Researcher: The target is the AP complex subunit sigma from Neognathae, possibly just one domain of it: MRFMLLFSRQGKLRLQKWYLATADKDKKKMVRELMQVVLARKPKMCSFLEWRDLKVVYKRYASLYFCCAIEGQDNELITLELIHRYVELLDKYFGSGLGQPEVNPKPP

The starting binder is this nanobody: QVQLQESGGGLVQAGGSLKLSCTASGLDEDIKALGWFRQIARKKREFVASIGVLLGTTNYLDSVKGRFIISRDDAKNTLYLQMNSLKPEDTAVYYCAAPDILSVLRGKEPYYYWGQGTQVTVSS

Folding the sequences together gives this model.
């Protein structure tokens, strides 16, 4: 996995995590371009696309897009399962973490 | 300015029902009121119920399961708590809460917005 983005339908970046060292100006350009490509896709389109030399796995939950950029040898289906697992943990944390000791799920 | 306003509290006989509402304003479209808490006199605020914004997963305090139902109307930006089979021990000030999504996602201590509360009193 190269990076993961969480962004809204309106194009507001909520979270970015980079697993490979990347210059800040390149991060900004890549984030802007990838959000634009994903947000332009119709709701019925599949969760996979090719972008630059990467594979992109994304899924929308409510108003948030969860978007992972992976390398050609990485498995898209495993990545989609990791996204769903992370969403399940976040949804439980948002609900069960209110007024509880801090337990914050980590992104994949 | 984030504002949460609870309503629907009042006095009710044991075994009765009330429906609480929480209307949110000033929140981003992606941030919504998620949960209900209550403060029983002389006790710390305790969790009652929550509903997840991503999958709609509900969670309940064990003592209210089967009696309380949380729901959300996204079009009205309103969170509800249907309270059935009320008991005197449910007497409390009820608060709704909305997390700051960015604080949660970034792994910081979650910052929460709170309403002013609505009193629920259950008489014997």
């Amino acid at each position: 996995m190269r990076f993961m983005l969480l962004f809204s339908r309106q194009g507001k970046l909520r979270l970015q995590k980079w697993y490979l060292a990347t210059a800040d100006k390149d991060k900004k350009k890549m984030v802007r371009e990838l959000m634009q490509v994903v947000l332009a896709r119709k709701p019925k389109m599949c969760s996979f696309l090719e972008w630059r030399d990467l594979k992109v796995v994304y899924k929308r939950y409510a108003s948030l897009y969860f978007c992972c950029a992976i390398e050609g040898q990485d498995n898209e289906l495993i990545t989609l399962e990791l996204i769903h697992r992370y969403v399940e943990l976040l949804d439980k944390y948002f609900g069960s973490g209110l007024g509880q000791p801090e337990v914050n799920p980590k992104p994949p | 300015q984030v504002q949460l306003q609870e309503s629907g509290g009042g006095l009710v006989q044991a075994g009765g029902s009330l429906k609480l509402s929480c209307t949110a304003s000033g929140l981003d479209e992606d941030i919504k009121a998620l949960g209900w808490f209550r403060q029983i006199a002389r006790k710390k605020r305790e969790f009652v119920a929550s509903i997840g914004v991503l999958l709609g997963t509900t969670n309940y305090l064990d003592s209210v399961k089967g009696r309380f139902i949380i729901s959300r109307d996204d079009a009205k930006n309103t969170l509800y708590l249907q309270m059935n089979s009320l008991k005197p021990e449910d007497t409390a000030v009820y608060y709704c809460a909305a997390p700051d999504i960015l604080s949660v996602l970034r792994g910081k201590e979650p910052y929460y917005y709170w309403g002013q509360g609505t009193q629920v009193t259950v008489s014997s």

How does it sit?

Modeller: All structures and outcomes here are computed, and none has been tested by experiment. Numbering runs sequentially along each chain. The binder's CDR2 rests on a target helix, with Leu54 and Leu55 against Val87 and backbone hydrogen bonds to Asp91. Acidic CDR1 residues pair with the target's Arg9, Lys12 and Arg14, while CDR3 reaches the target's Tyr93 and Phe94.

Researcher: What does tyrosine in place of Leu55 do?

Modeller: Leu55 lies against the target's Tyr61, Val87, Glu88 and Asp91, and its backbone bonds to Asp91. The variant is expected to be a much weaker binder. It has no reliable placement, perhaps because the long, rigid ring fits poorly against the helix.

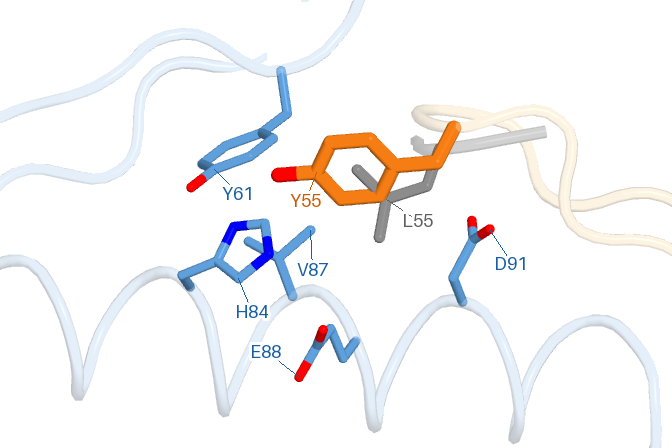
Tyrosine in place of Leu55, overlaid on the earlier pose near target Tyr61, Val87 and Asp91, with the old side chain gray, the new orange and target residues blue. In every panel, a dashed line is a polar contact in that particular model; the description keeps to bonds found in a majority of the models.

Researcher: And lysine in place of Glu29, glutamate in place of Gly52 and valine in place of Leu54?

Modeller: Glu29 pairs with the target's Arg9 and bonds to Gln10. Gly52 grazes target Asp91, and Leu54 covers Val87, Leu90, Asp91 and Phe94. Predicted affinity is far lower, and the docking becomes uncertain. Charge repulsion at 29 or 52, or shorter reach at 54, could each contribute.

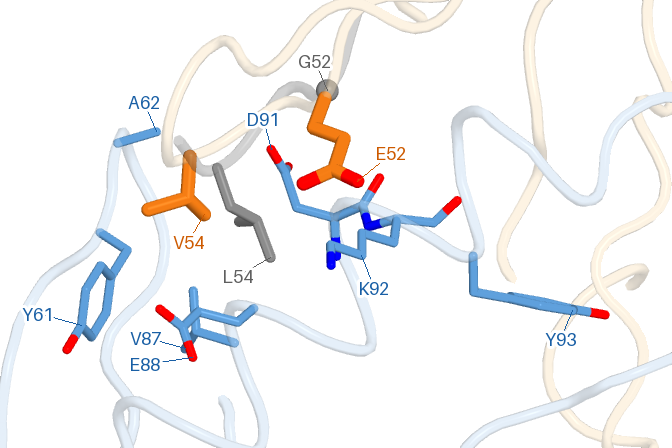
Valine in place of Leu54 and glutamate in place of Gly52, overlaid on the earlier pose near target Val87 and Asp91.

Researcher: What about arginine in place of Leu54, alone?

Modeller: That leucine sits on the mostly hydrophobic patch around the target's Val87, Leu90 and Phe94. The mutation is predicted to be very harmful, leaving no dependable pose. Burying a charge there is probably costly, even with target Asp91 nearby.

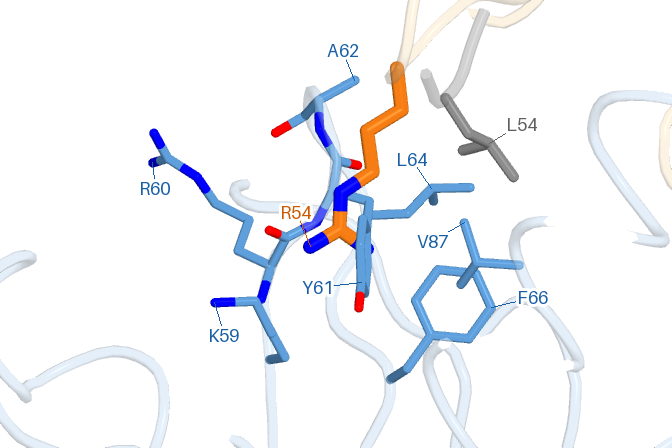
Arginine in place of Leu54, overlaid on the earlier pose near target Tyr61, Leu64 and Val87.

Researcher: Suppose we put valine in place of Asp28, and arginine in place of both Gly35 and Asn59.

Modeller: Asp28 forms salt bridges with the target's Lys12 and Arg14, Gly35 brushes target Leu98, and Asn59 has no consistent partner. This is expected to be a weaker binder, and its position is unclear. Lost charge pairing or crowding at 35 may be responsible.

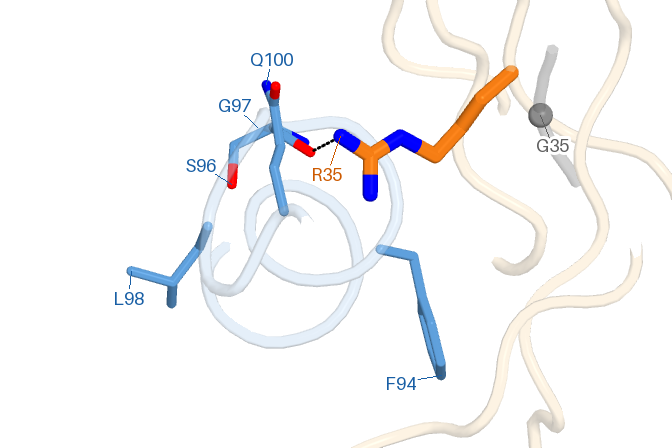
Arginine in place of Gly35, near target Phe94 and Leu98.

Researcher: How does arginine in place of Lys108 fare?

Modeller: Lys108 only skims the target's Asn104. The swap is predicted to be harmless, with no real gain. Arginine keeps the charge and finds no lasting contact, so it probably matters little. The starting design remains the best design so far.

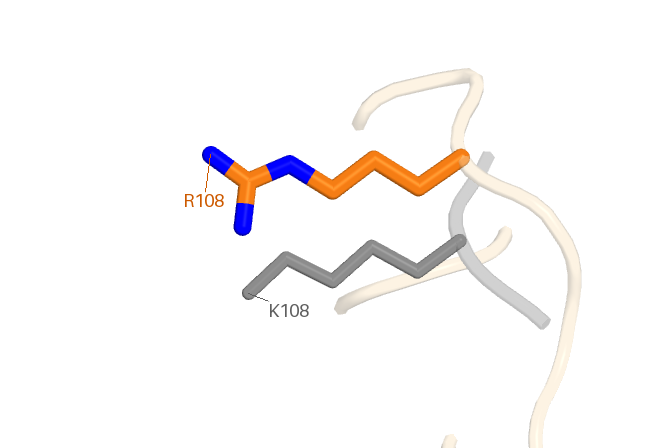
Arginine in place of Lys108, with no target residue close enough to show.

Researcher: The next step puts phenylalanine in place of Ser50, isoleucine in place of Leu55 and aspartate in place of Gly107.

Modeller: Ser50 lightly touches the target's Gly95 and Leu98, Leu55 sits on the helix, and Gly107 grazes target Asn104. Predicted affinity is lower. Phe50 gains packing on the target's Phe94 and Gly95, but Ile55 loses Val87, Asp107 holds nothing, and binder Asp28 loses target Lys12. Isoleucine's branching may suit the helix less well, though its effect isn't isolated.

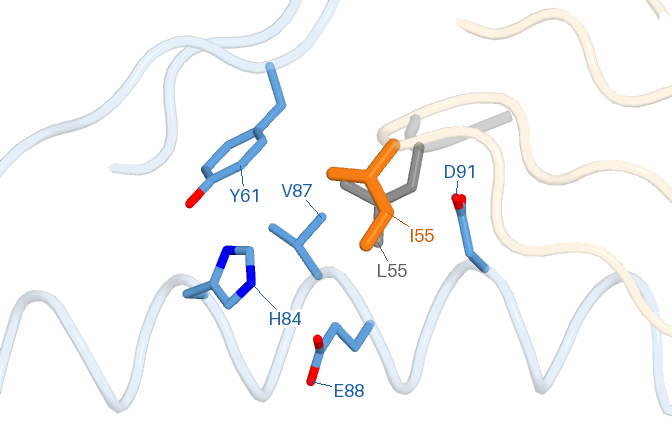
Isoleucine in place of Leu55, near target Tyr61, Val87 and Glu88.

Researcher: Then alanine in place of Asp30, isoleucine in place of Leu34 and glutamine in place of Leu55?

Modeller: Asp30 pairs with the target's Arg14, bonds to Ser63 and touches Leu64. Leu34 meets target Phe94 and Leu98, and Leu55 covers Tyr61 and Val87. The combination is predicted to be very harmful, and no clear arrangement emerges. Removing a salt bridge while making a hydrophobic contact polar is a plausible cause.

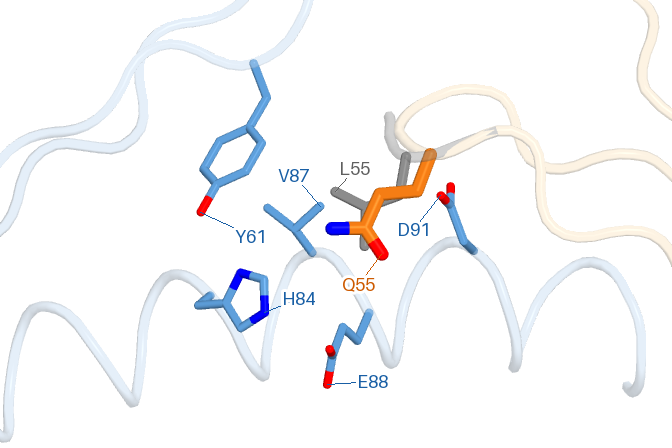
Glutamine in place of Leu55, near target Tyr61, Val87 and Asp91.

Researcher: What of isoleucine in place of Asp30, proline in place of Gly52 and valine in place of Ile101?

Modeller: Asp30 holds target Arg14, Gly52 lies beside Asp91, and Ile101 rests on Phe94. The result is expected to be a weaker binder, with an uncertain pose. Isoleucine cannot form the salt bridge and proline may distort CDR2, but their effects can't be separated.

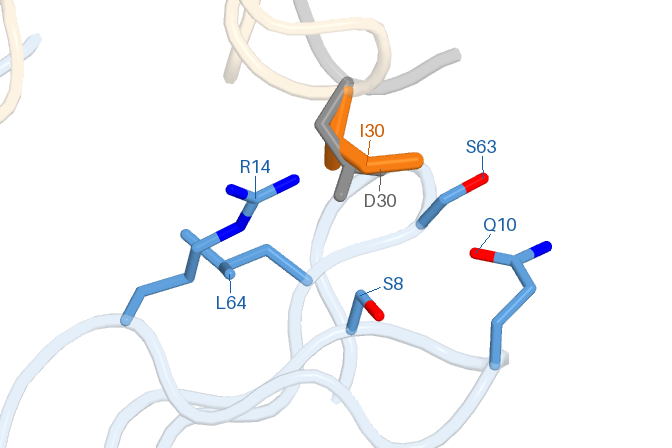
Isoleucine in place of Asp30, near target Arg14, Ser63 and Leu64.

Researcher: How about aspartate in place of Glu29, tyrosine in place of Lys32 and proline in place of Glu109?

Modeller: Glu29 engages the target's Arg9 and Gln10, while the other two have no steady partners. Predicted affinity is higher, making this the best design so far. Asp29 and Tyr32 make no stable contacts, and Pro109 just brushes target Pro105. The binder shifts, bringing its Ile31, Ala33 and Phe47 onto the target's Arg14, Phe94 and Gly95 respectively, while its Asp28 loses Lys12. The benefit may come from this reseating.

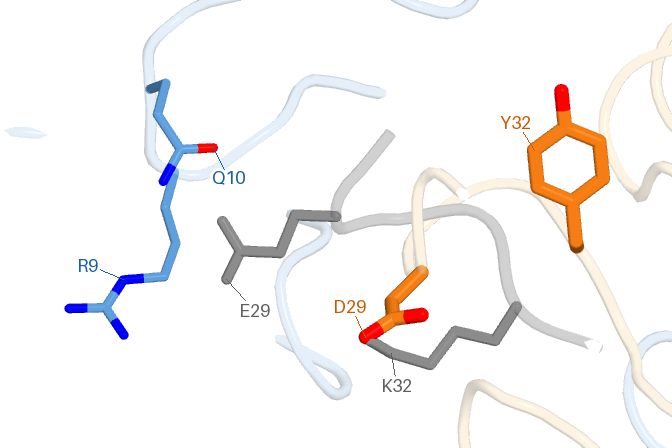
Aspartate in place of Glu29 and tyrosine in place of Lys32, with target Arg9 and Gln10.

Researcher: From there, what about phenylalanine in place of Leu102, proline in place of Arg106 and leucine in place of Tyr111?

Modeller: Leu102 leans on the target's Arg14, Arg106 bonds to that residue's backbone, and Tyr111 lies along the target's tail, Asn104 to Pro108. This step is predicted to be very harmful. No pose is trustworthy, possibly because the mutations together reshape CDR3.

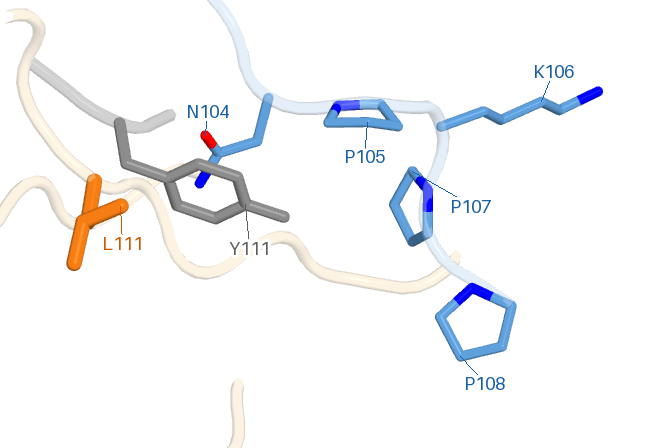
Leucine in place of Tyr111, near target Asn104 to Pro108.

Researcher: And leucine in place of Val53?

Modeller: Val53 now hardly reaches the target's Ala62 and Asp91. Predicted affinity is about unchanged, so the mutation isn't kept. Leu53 makes a backbone bond to Asp91, and the binder shifts so that its Asp29 takes over target Arg14 from Asp28. Gains and losses seem to cancel.

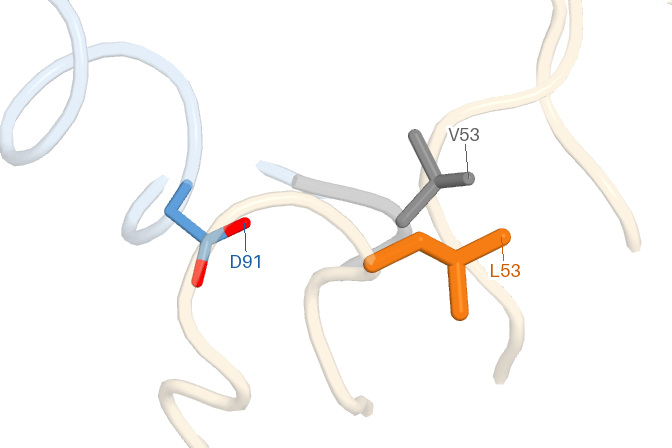
Leucine in place of Val53, beside target Asp91.

Researcher: What if leucine in place of Val53 comes with serine in place of Thr57 and alanine in place of Pro99?

Modeller: Val53 has only those faint contacts, Thr57 bonds to target Asp91 and touches Lys92, and Pro99 rests on target Phe94. This is expected to be a stronger binder, and becomes the best design so far. Leu53 again bonds to Asp91, Ser57 keeps threonine's contacts, and Ala99 has no steady one. In the shifted pose, binder Asp29 reaches the target's Ser8 and Ser63, and binder Tyr32 reaches Leu90. Since Leu53 alone is neutral, at least one of the other mutations seems necessary.

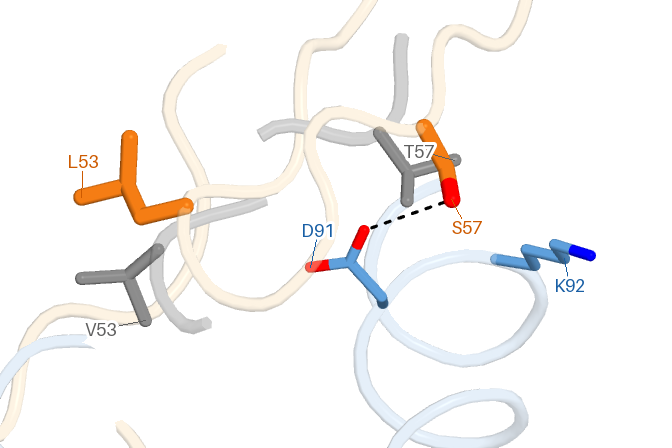
Serine in place of Thr57 and leucine in place of Val53, with target Asp91 and Lys92.

Researcher: What does lysine in place of Tyr111 do to that design?

Modeller: Tyr111 now packs against and hydrogen-bonds to the target's Gly95 and Gln100. The mutation is predicted to be helpful, and is carried forward. Lys111 makes no lasting contact, but the binder moves: its Tyr32 switches from target Phe94 to Tyr93, and its Ala33 settles on Phe94. The gain is probably indirect, through that repositioning.

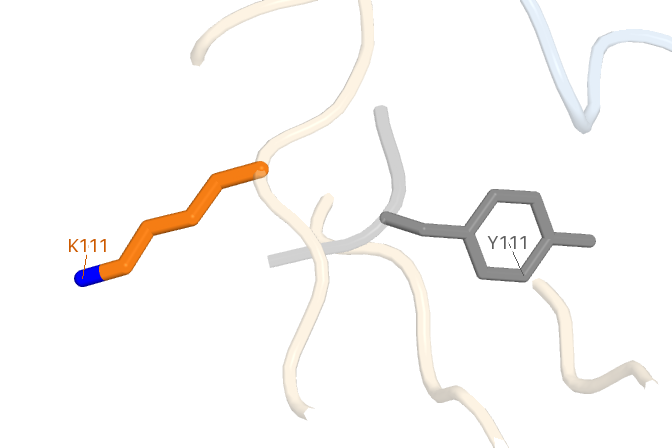
Lysine in place of Tyr111, with the old binder overlaid on the new pose and no target residue close enough to show.

Researcher: And lysine in place of Gly52?

Modeller: Gly52 sits at the edge of the target's Asp91. Predicted affinity is much lower. Lys52 touches target Asp91 and Phe94 and bonds to the latter's backbone, yet the binder shifts and its Tyr32 loses Leu90 and the bond to Tyr93. There may be little room here, which also fits the variants carrying glutamate or proline.

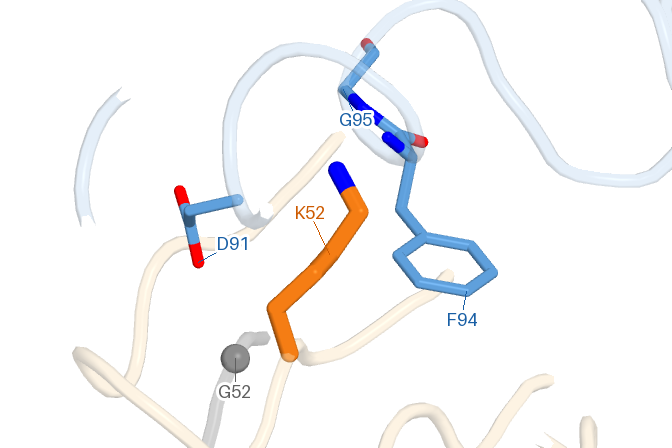
Lysine in place of Gly52, near target Asp91, Phe94 and Gly95.

Researcher: Consider alanine in place of Asp30, valine in place of Tyr32 and threonine in place of Ser57.

Modeller: Asp30 pairs with target Arg14, Tyr32 covers Leu90 and Tyr93 and bonds to Tyr93's backbone, and Ser57 engages Asp91 and Lys92. The variant is expected to be a far weaker binder. Ala30 and Val32 scarcely reach the target, and Thr57 keeps Asp91 but loses Lys92. Binder Asp28 and Asp29 pick up Arg14, apparently without making up for those losses.

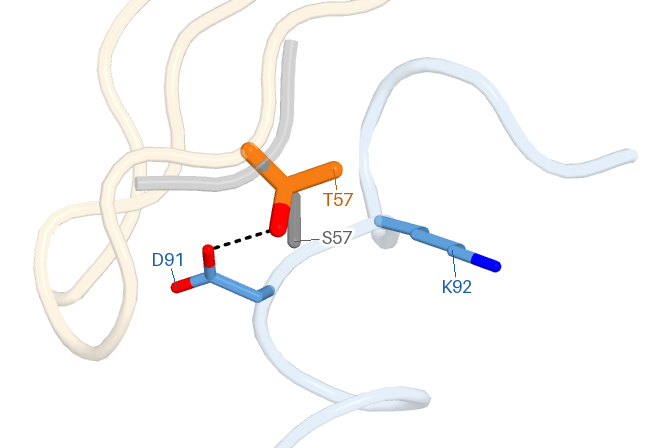
Threonine in place of Ser57, with target Asp91 and Lys92.

Researcher: What about alanine in place of Tyr32, proline in place of Ser103 and lysine in place of Arg106?

Modeller: Tyr32 holds the target's Leu90 and Tyr93, while the others have no steady contact here. Predicted affinity is far lower. Ala32 touches only target Phe94, which binder Phe37 and Phe47 both lose, and Pro103 and Lys106 stay unengaged. Losing the ring is a likely cause, although proline could also disturb CDR3.

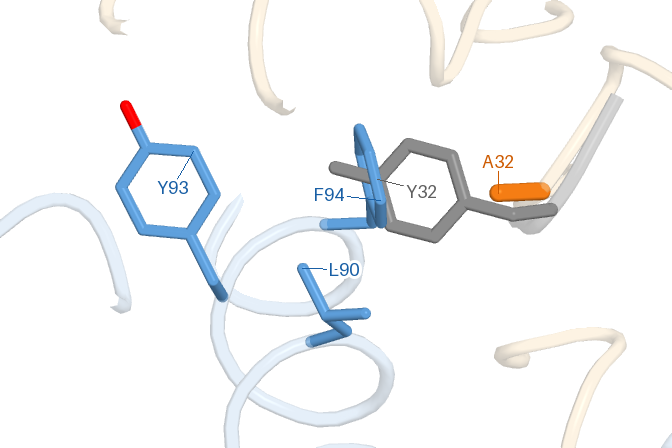
Alanine in place of Tyr32, near target Leu90, Tyr93 and Phe94.

Researcher: Which design comes out best overall?

Modeller: The one carrying Asp29, Tyr32, Leu53, Ser57, Ala99, Pro109 and Lys111. It is expected to be a much stronger binder than the start, and its interface is modelled with confidence.

Its sequence is: QVQLQESGGGLVQAGGSLKLSCTASGLDDDIYALGWFRQIARKKREFVASIGLLLGSTNYLDSVKGRFIISRDDAKNTLYLQMNSLKPEDTAVYYCAAADILSVLRGKPPKYYWGQGTQVTVSS

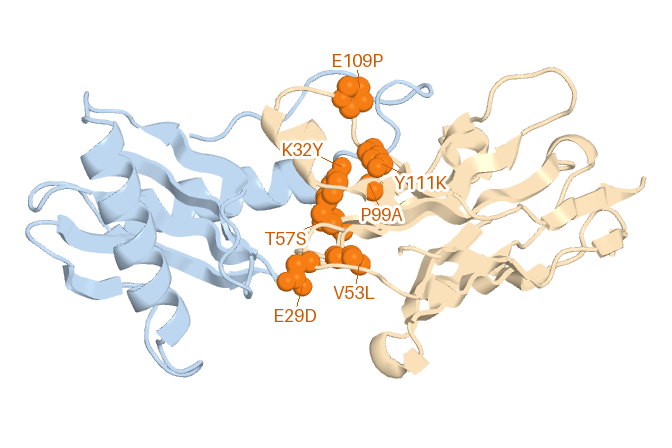
The whole final complex, with the target pale blue, the binder pale orange and side chains that differ from the start as orange spheres.

Researcher: So what does this target want from a binder?

Modeller: The predictions favor leucines at binder positions 54 and 55 against the target's Tyr61 and Val87, with the CDR2 backbone and a small hydroxyl side chain at 57 bonding to target Asp91. They favor an acid at 30 for target Arg14 and tyrosine at 32 for target Leu90 and Tyr93, though neither is changed in isolation. The binder's Phe37, Phe47 and Tyr112 supply aromatic cover for target Phe94, and its Leu102 and Leu105 pack on Arg14. Position 111 does better as a free lysine than as a contacting tyrosine.

They disfavor arginine at 54, tyrosine at 55 and replacing Gly52 with a long side chain. With less certainty, they also disfavor removing the acid at 30, shrinking Tyr32, or adding a contact that displaces these anchors.